Refining a minibinder against a DUF4177 protein

A phenylalanine sits where one strand of our target gives way to a loop, offering its ring to a binder. Beside it runs a sheet with a hydrophobic face and an exposed backbone edge. The target is a DUF4177 domain-containing protein from Bacillales, and we approach it with an 84-residue minibinder. Every structure and binding outcome here comes from computation, with nothing measured.

The target sequence: MKWQYKTYSWNSAYLLGKYEELEKDLNKLGEEGWEVINSVPIQFRGDDGVTEQTDEVVYLLKREID

The starting design: HLSDREAEIARIRRARRRVYRQYQRNKQRILDFFQESLEQYGAEDEEDEEELEEIFQEIQKALESNYRRSQRKLRRRLEEVENQ

Predicted complex (target, then binder):
Amino acid sequence: MKWQYKTYSWNSAYLLGKYEELEKDLNKLGEEGWEVINSVPIQFRGDDGVTEQTDEVVYLLKREID
Amino acid sequence: HLSDREAEIARIRRARRRVYRQYQRNKQRILDFFQESLEQYGAEDEEDEEELEEIFQEIQKALESNYRRSQRKLRRRLEEVENQ
């Protein structure tokens, strides 16, 4: 059994919290056989080092190939 | 006004410390994420482990690139204030 792995990044600050776009992207990946298996939020401050940014979430996905 | 200039320098230095601390926290999150992924979803063969390691390294590279960019911008701002 062979697996592929990839990441998908979603940034709520950039997208202003548009969860519909996240759902659409994940569902499209699901149609292609990708399954989300883990995620990690990464917090950034703005380029000025003072302004807090919303999280970027990195999703880890896997897909079986043969 | 010197106190205004000194206050601006202090603000920039605090911002650089905050950027550094956030970078260190994000590095730990990524390390934990990689360890969890290996433990729970790691494959029994070398090819799958190597692919996960490559993904981890790419995420770390992106994090480090973001950190370096932020610090360069803050360093430039500090130099501008110091040259007033």

That phenylalanine is target F44, and both binder helices reach it. Helix 1 follows the target from I37 into the loop beyond R45, laying its own F33 across target N38, S39, V40 and L60. Helix 2 covers target Y5 and L60, then passes F44 on its way to the same loop. Edits always name binder residues, and each trial is compared with the best design so far.

1. We begin with S37T/Y41H, and predicted affinity rises. On helix 1, threonine keeps serine's hydrogen bond to target N38 and, with its extra methyl group, also meets target L60. Histidine rests against target I37 as tyrosine does, but adds a hydrogen bond to its backbone. Either gain could be responsible, and both edits are carried forward.

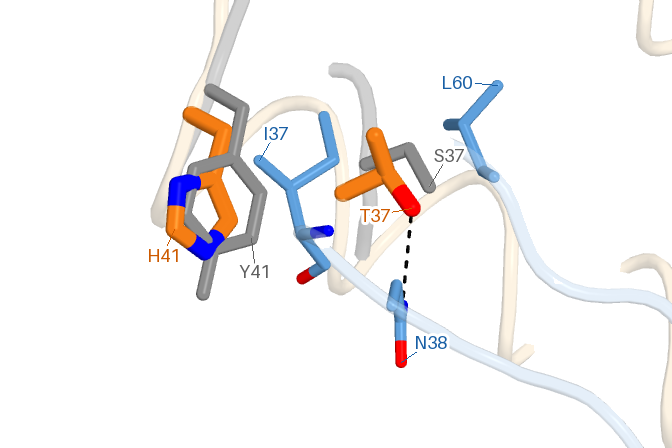
S37T/Y41H beside target I37, N38 and L60, with old side chains in gray, new ones in orange and target residues in blue. Here and below, any dashes link polar atoms that lie close in one sampled model; some don't hold up in repeat predictions, and the text doesn't count them.

2. With R18Q/D48N/L63I/L74M, predicted binding is about the same. Glutamine removes a positive charge near target R45, and asparagine gains a hydrogen bond to the backbone of target W3. Isoleucine reaches target I42 as well as F44, while methionine shifts from target D48 to G49. These plausible changes bring no net benefit, so none is kept.

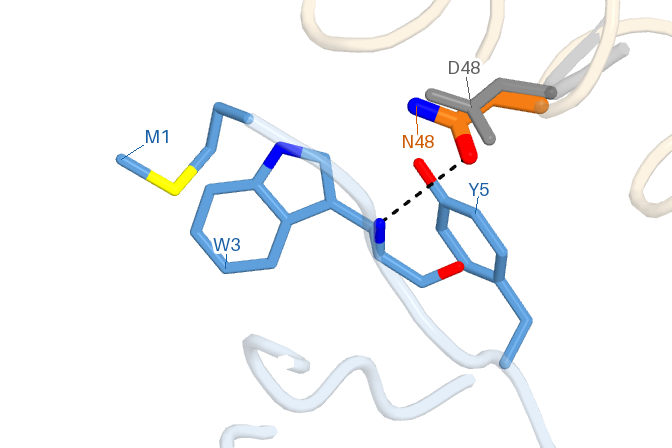
D48N with target M1, W3 and Y5.

3. R29T/E36D leaves computed binding essentially level. On helix 1, the short threonine gives up arginine's hydrogen bond to target Q43 and only grazes V40 and P41, while aspartate picks up a bond to target N38. Loss and gain may cancel, and the best design so far stands.

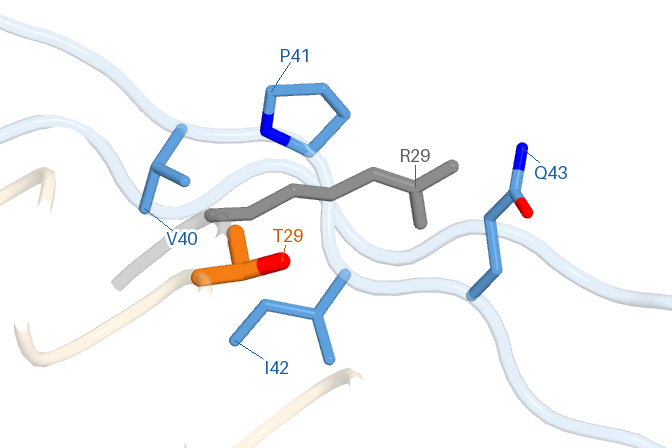
R29T near target V40, P41, I42 and Q43.

4. Next comes E51N/I55F, and predicted affinity falls sharply. On helix 2, the shorter asparagine loses the hydrogen bond to the backbone of target Y5, and phenylalanine contacts target Y5 and K6 where isoleucine bridges Y5 and L60. Binder F33 also loses its backbone hydrogen bond to target N38, suggesting that the disturbance spreads to helix 1. We drop the pair.

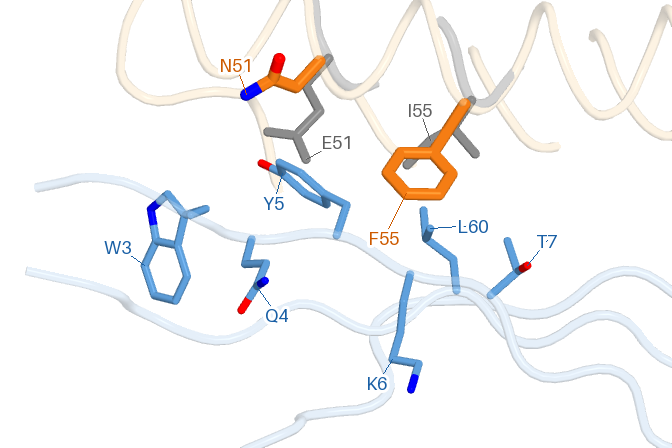
E51N/I55F among target W3, Q4, Y5, K6, T7 and L60.

5. Under E47R/K73R, predicted binding is practically unchanged. Arginine at 73 preserves lysine's salt bridge to target D47, as we might expect from a like-for-like swap. Arginine at 47 puts a positive charge near target K2, yet the pair shows no clear cost. Neither is retained.

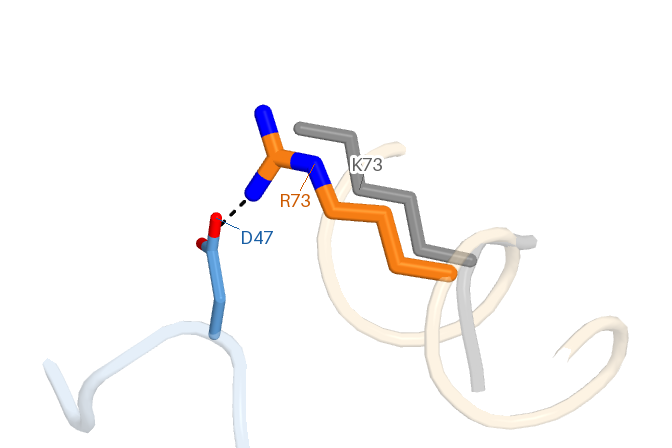
K73R next to target D47.

6. F33Y/T37A makes a far poorer predicted binder. The variant cannot be placed reliably on the target, so we reason from the old contacts. Tyrosine may push a hydroxyl into the snug patch around target V40 and L60, and alanine cannot supply threonine's hydrogen bond to target N38. We cannot divide the blame, and both are discarded.

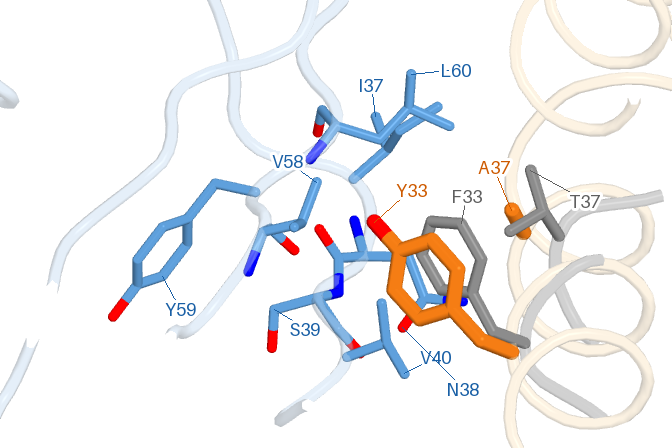
F33Y/T37A laid onto the earlier design's pose, near target N38, S39, V40 and L60.

7. With N26S/F33P/E36L, computed binding goes down steeply, and no dependable pose emerges. Proline removes the ring covering target V40 and L60 and probably distorts helix 1. Serine may be too short for asparagine's bond to the backbone of target Q43, while leucine replaces a glutamate that only brushes target N38. All are left behind.

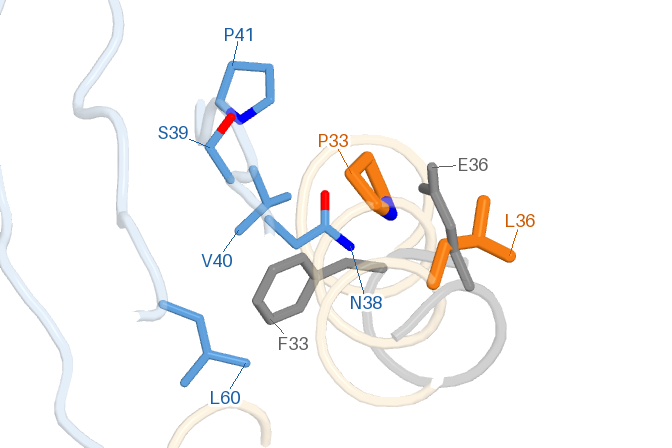
F33P/E36L superimposed on the earlier design's pose, with target N38, S39, V40, P41 and L60.

8. The A15Q/L52I/R69K/S70K variant is predicted to bind worse. Glutamine loses alanine's contact with target G49, and lysine at 69 fails to keep arginine's salt bridge to target D47. Isoleucine still meets target Y5, and lysine at 70 gains a bond to the backbone of target R45. The losses along the loop may outweigh that gain, and we keep none of these edits.

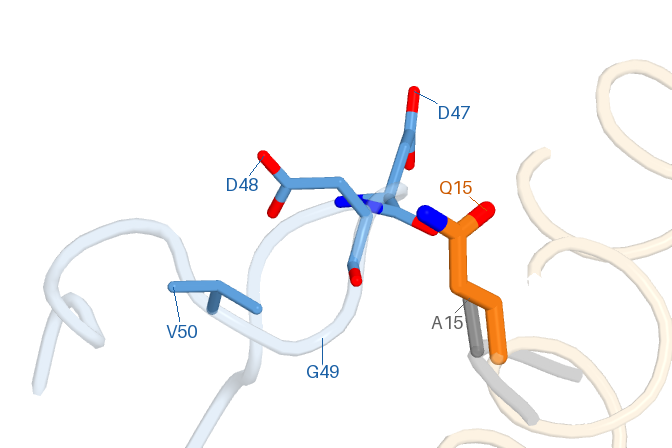
A15Q beside target D47, D48, G49 and V50.

9. For Q22T/N26W/F33Y/K73R, predicted binding is greatly reduced, and the variant's placement is uncertain. Binder Q22 and N26 both hydrogen-bond to the backbone of target Q43, which a short threonine and a bulky tryptophan may be unable to do. Tyrosine at 33 is again a suspect, whereas K73R appears tolerated in trial 5. The set is rejected.

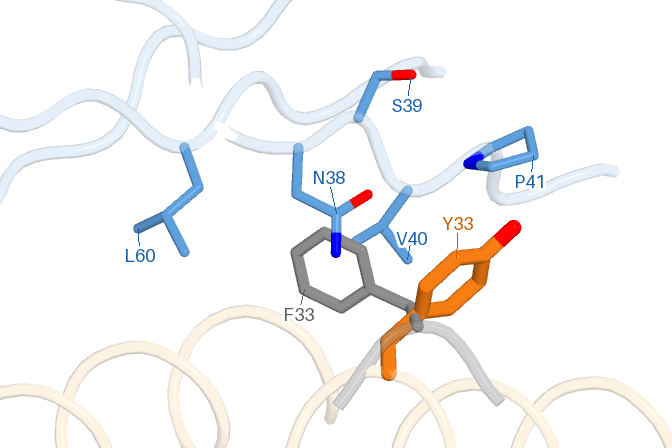
F33Y with target N38, S39, V40, P41 and L60.

10. Now take F33Q/I59M: predicted affinity falls. Glutamine stays against target N38, S39 and V40 but no longer reaches L60, and binder T37 loses that leucine too. Methionine settles against target V58, and binder F56 picks up target L60, but these apparently cannot replace the aromatic ring. The best design so far stays.

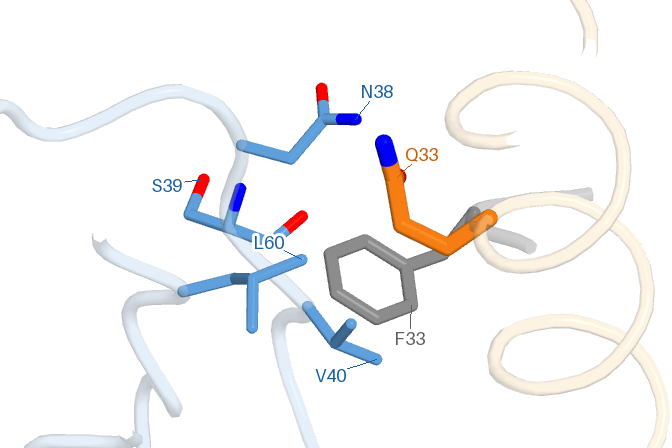
F33Q against target N38, S39, V40 and L60.

11. R29F/T37F/N66S is predicted to bind far worse, with no trustworthy pose to inspect. The phenylalanine side chains cannot make the old hydrogen bonds to target Q43 and N38, and a ring at 37 may crowd a space that accommodates serine or threonine. Serine at 66 offers less surface to target F44. We set these aside.

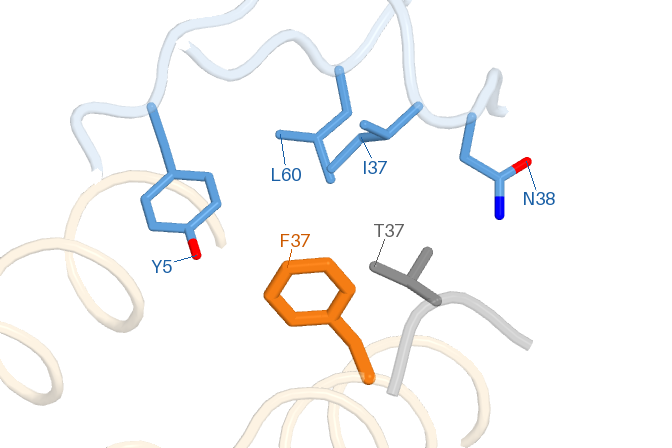
T37F near target Y5, I37, N38 and L60.

12. With D48S/E51Q/I59L, computed binding goes up. On helix 2, serine keeps contact with target Y5, and glutamine hydrogen-bonds to the backbone of both target W3 and Y5. Unlike glutamate, its amide can donate as well as accept, which suits an exposed strand. Leucine turns a glancing contact with target V58 into real packing, and binder E44 gains a salt bridge to target K62. The edits share the credit and are carried forward.

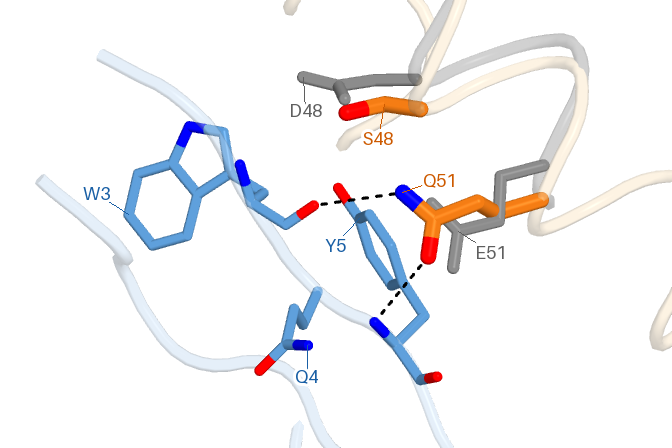
D48S/E51Q alongside target W3, Q4 and Y5.

13. N26S/R29N/L52Y/I55R sends predicted affinity far down, and the binding mode is unresolved. Binder L52 and I55 form a hydrophobic cover over target Y5, which a larger tyrosine and a charged arginine probably disrupt. Shortening residues 26 and 29 also endangers their hydrogen bonds to target Q43. Nothing is adopted.

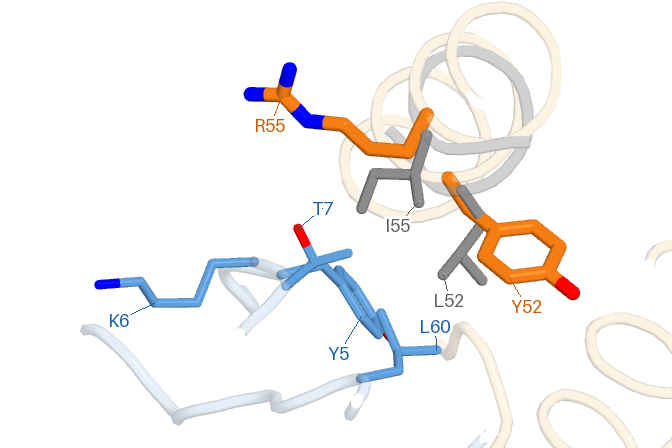
L52Y/I55R laid onto the earlier design's pose, with target Y5, K6, T7 and L60.

14. A7R/I12L/L31S/N66H gives a better predicted binder. Histidine lies against target F44 as asparagine does, and its ring may suit that aromatic neighbor better. Residues 7 and 31 make no lasting target contact, and leucine at 12 only skims target V50. Meanwhile, binder R11 and R18 gain hydrogen bonds to the backbone of target D48 and R45, respectively, so the benefit may be indirect. We carry the whole set forward.

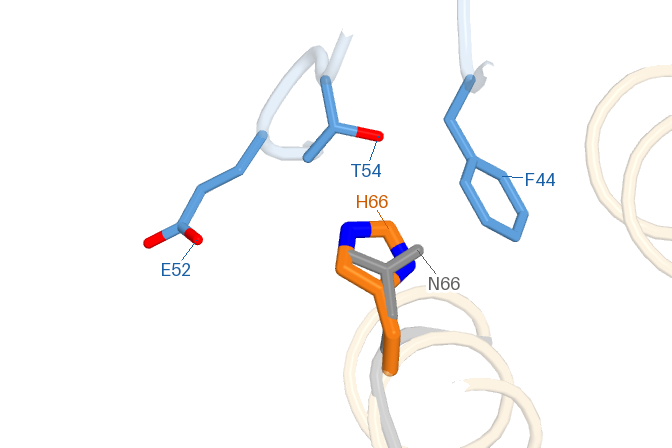
N66H with target F44, E52 and T54.

15. After A10L/A43K, predicted binding is improved. Neither position, one in helix 1 and the other in the binder's loop, holds a steady target contact before or after, so their own contacts do not explain the result. Elsewhere, binder Y23 meets target F44, binder D45 meets target K2, and binder H41 gains a hydrogen bond to target Y5 as binder Q51 loses one. Both edits are kept.

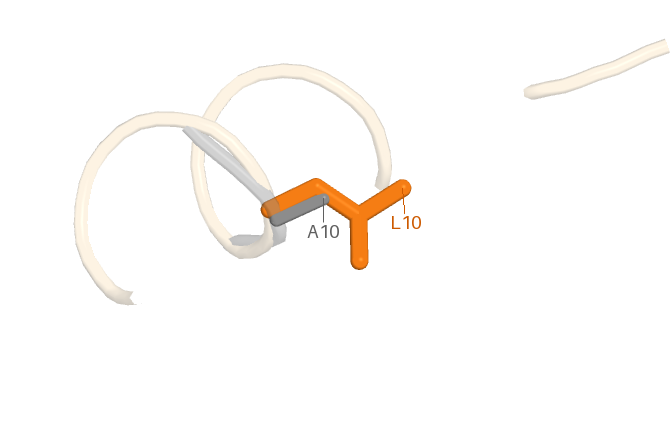
A10L, with no target residue close enough to be drawn.

16. With R18H/I30P, predicted affinity falls. Arginine at 18 now bonds to the backbone of target R45 and G46 and forms a salt bridge with target D48, while histidine keeps only the R45 bond. Proline shifts residue 30 from target I42 to V40 and may strain helix 1, where binder R29 loses its bond to target Q43. Either edit could be at fault, and neither stays.

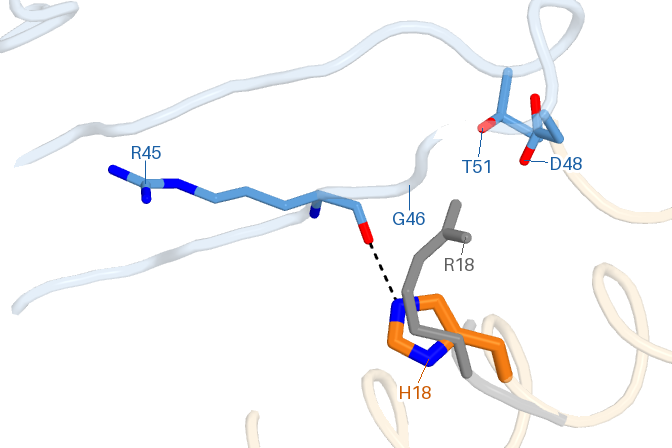
R18H beside target R45, G46, D48 and T51.

17. R29V/F33Y/S48R/L59N is a much poorer predicted binder, and it finds no convincing position on the target. Valine cannot make arginine's bond to target Q43, arginine at 48 may crowd target Y5, and asparagine offers a polar group to hydrophobic target V58. Tyrosine at 33 once more accompanies a large loss, though never on its own. We discard the set.

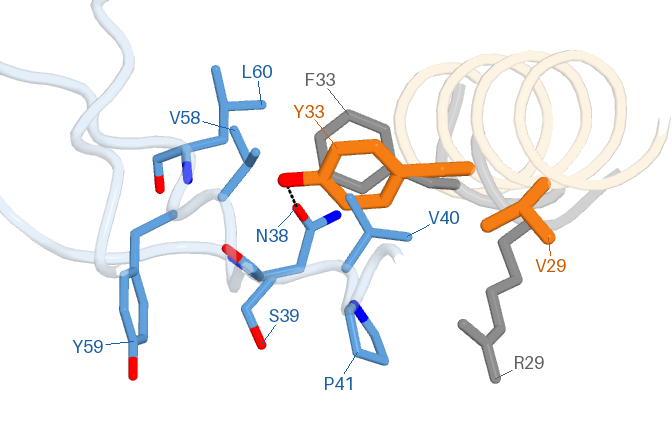
R29V/F33Y near target N38, V40, P41, V58 and L60.

18. For F33I/I55G/L63V/S70P, computed binding goes down a long way. Residues 33 and 55 both lose target L60, glycine also gives up target Y5, and valine slips from target F44 to I42. Proline still touches target T51, but it and glycine probably destabilize helix 2. The best design so far is unchanged.

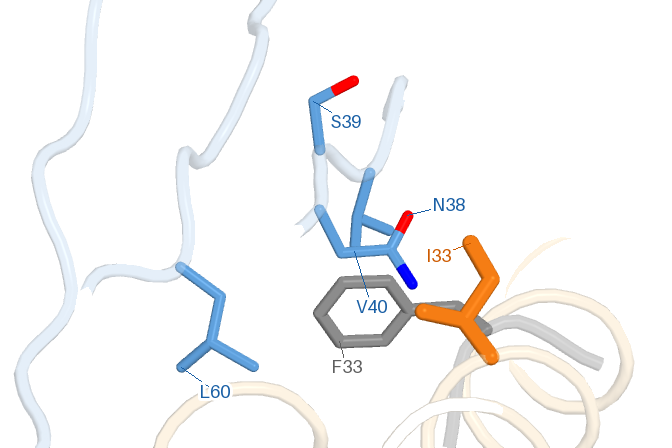
F33I with target N38, S39, V40 and L60.

19. With A15K/H41K/L52I, predicted binding is strongly reduced. Lysine at 41 replaces histidine's hydrogen bond to target K62 with a like charge that probably repels it. Isoleucine keeps target Y5 but loses L60. Lysine at 15 moves from target D48 to D47, and binder R18 loses its bonds to that loop's backbone. These edits are dropped.

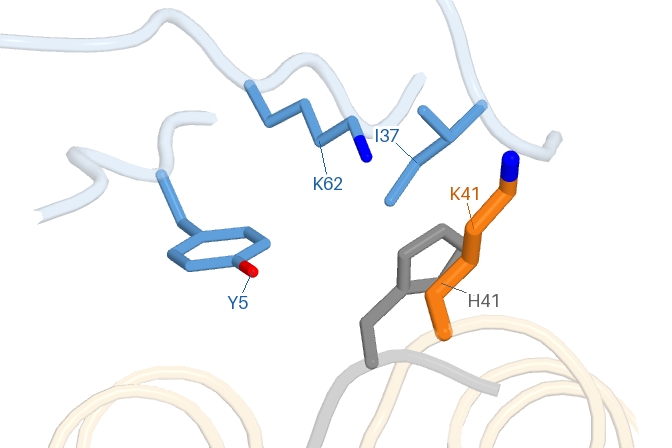
H41K among target Y5, I37 and K62.

The overall best is the design from trial 15, which is predicted to bind far better than the start. It combines S37T/Y41H, D48S/E51Q/I59L, A7R/I12L/L31S/N66H and A10L/A43K.

Its sequence: HLSDREREILRLRRARRRVYRQYQRNKQRISDFFQETLEQHGKEDEESEEQLEEIFQELQKALESHYRRSQRKLRRRLEEVENQ

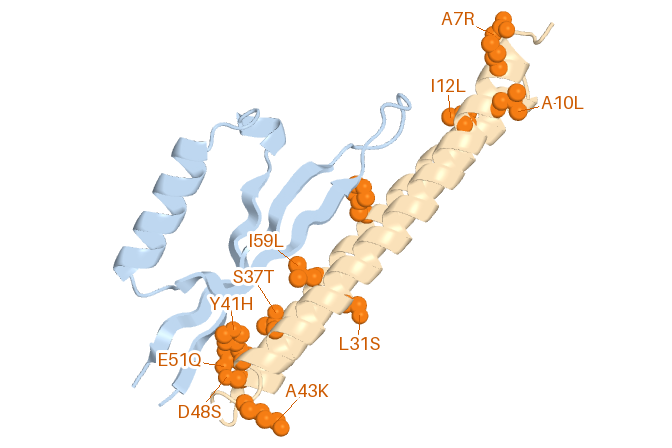
The whole final complex, with the target in pale blue, the binder in pale orange and side chains that differ from the start as orange spheres.

So what does this target want? Since the edits come in groups, preferences at single positions are inferences. The predictions favor a hydrophobic center: phenylalanine at binder position 33 over target V40 and L60, leucine at 52 and isoleucine at 55 over target Y5 and L60, and leucine at 59 against target V58. Binder I30 covers target I42, while binder Y23, L63 and H66 gather around target F44.

Around that center, they favor polar side chains of the right reach. Threonine at 37 bonds to target N38, histidine at 41 sits by target I37 and K62, and serine at 48 bonds to target Y5. Amides at 22, 26 and 51 engage exposed target backbone, and arginines at 18 and 29 reach the target's loop and its Q43, respectively.

The predictions disfavor sets of edits that replace binder F33, even with tyrosine, or put proline or glycine into the helices. They also argue against bulky rings at 37 and 55, polar or charged groups in the hydrophobic center, and a positive charge at 41 facing target K62.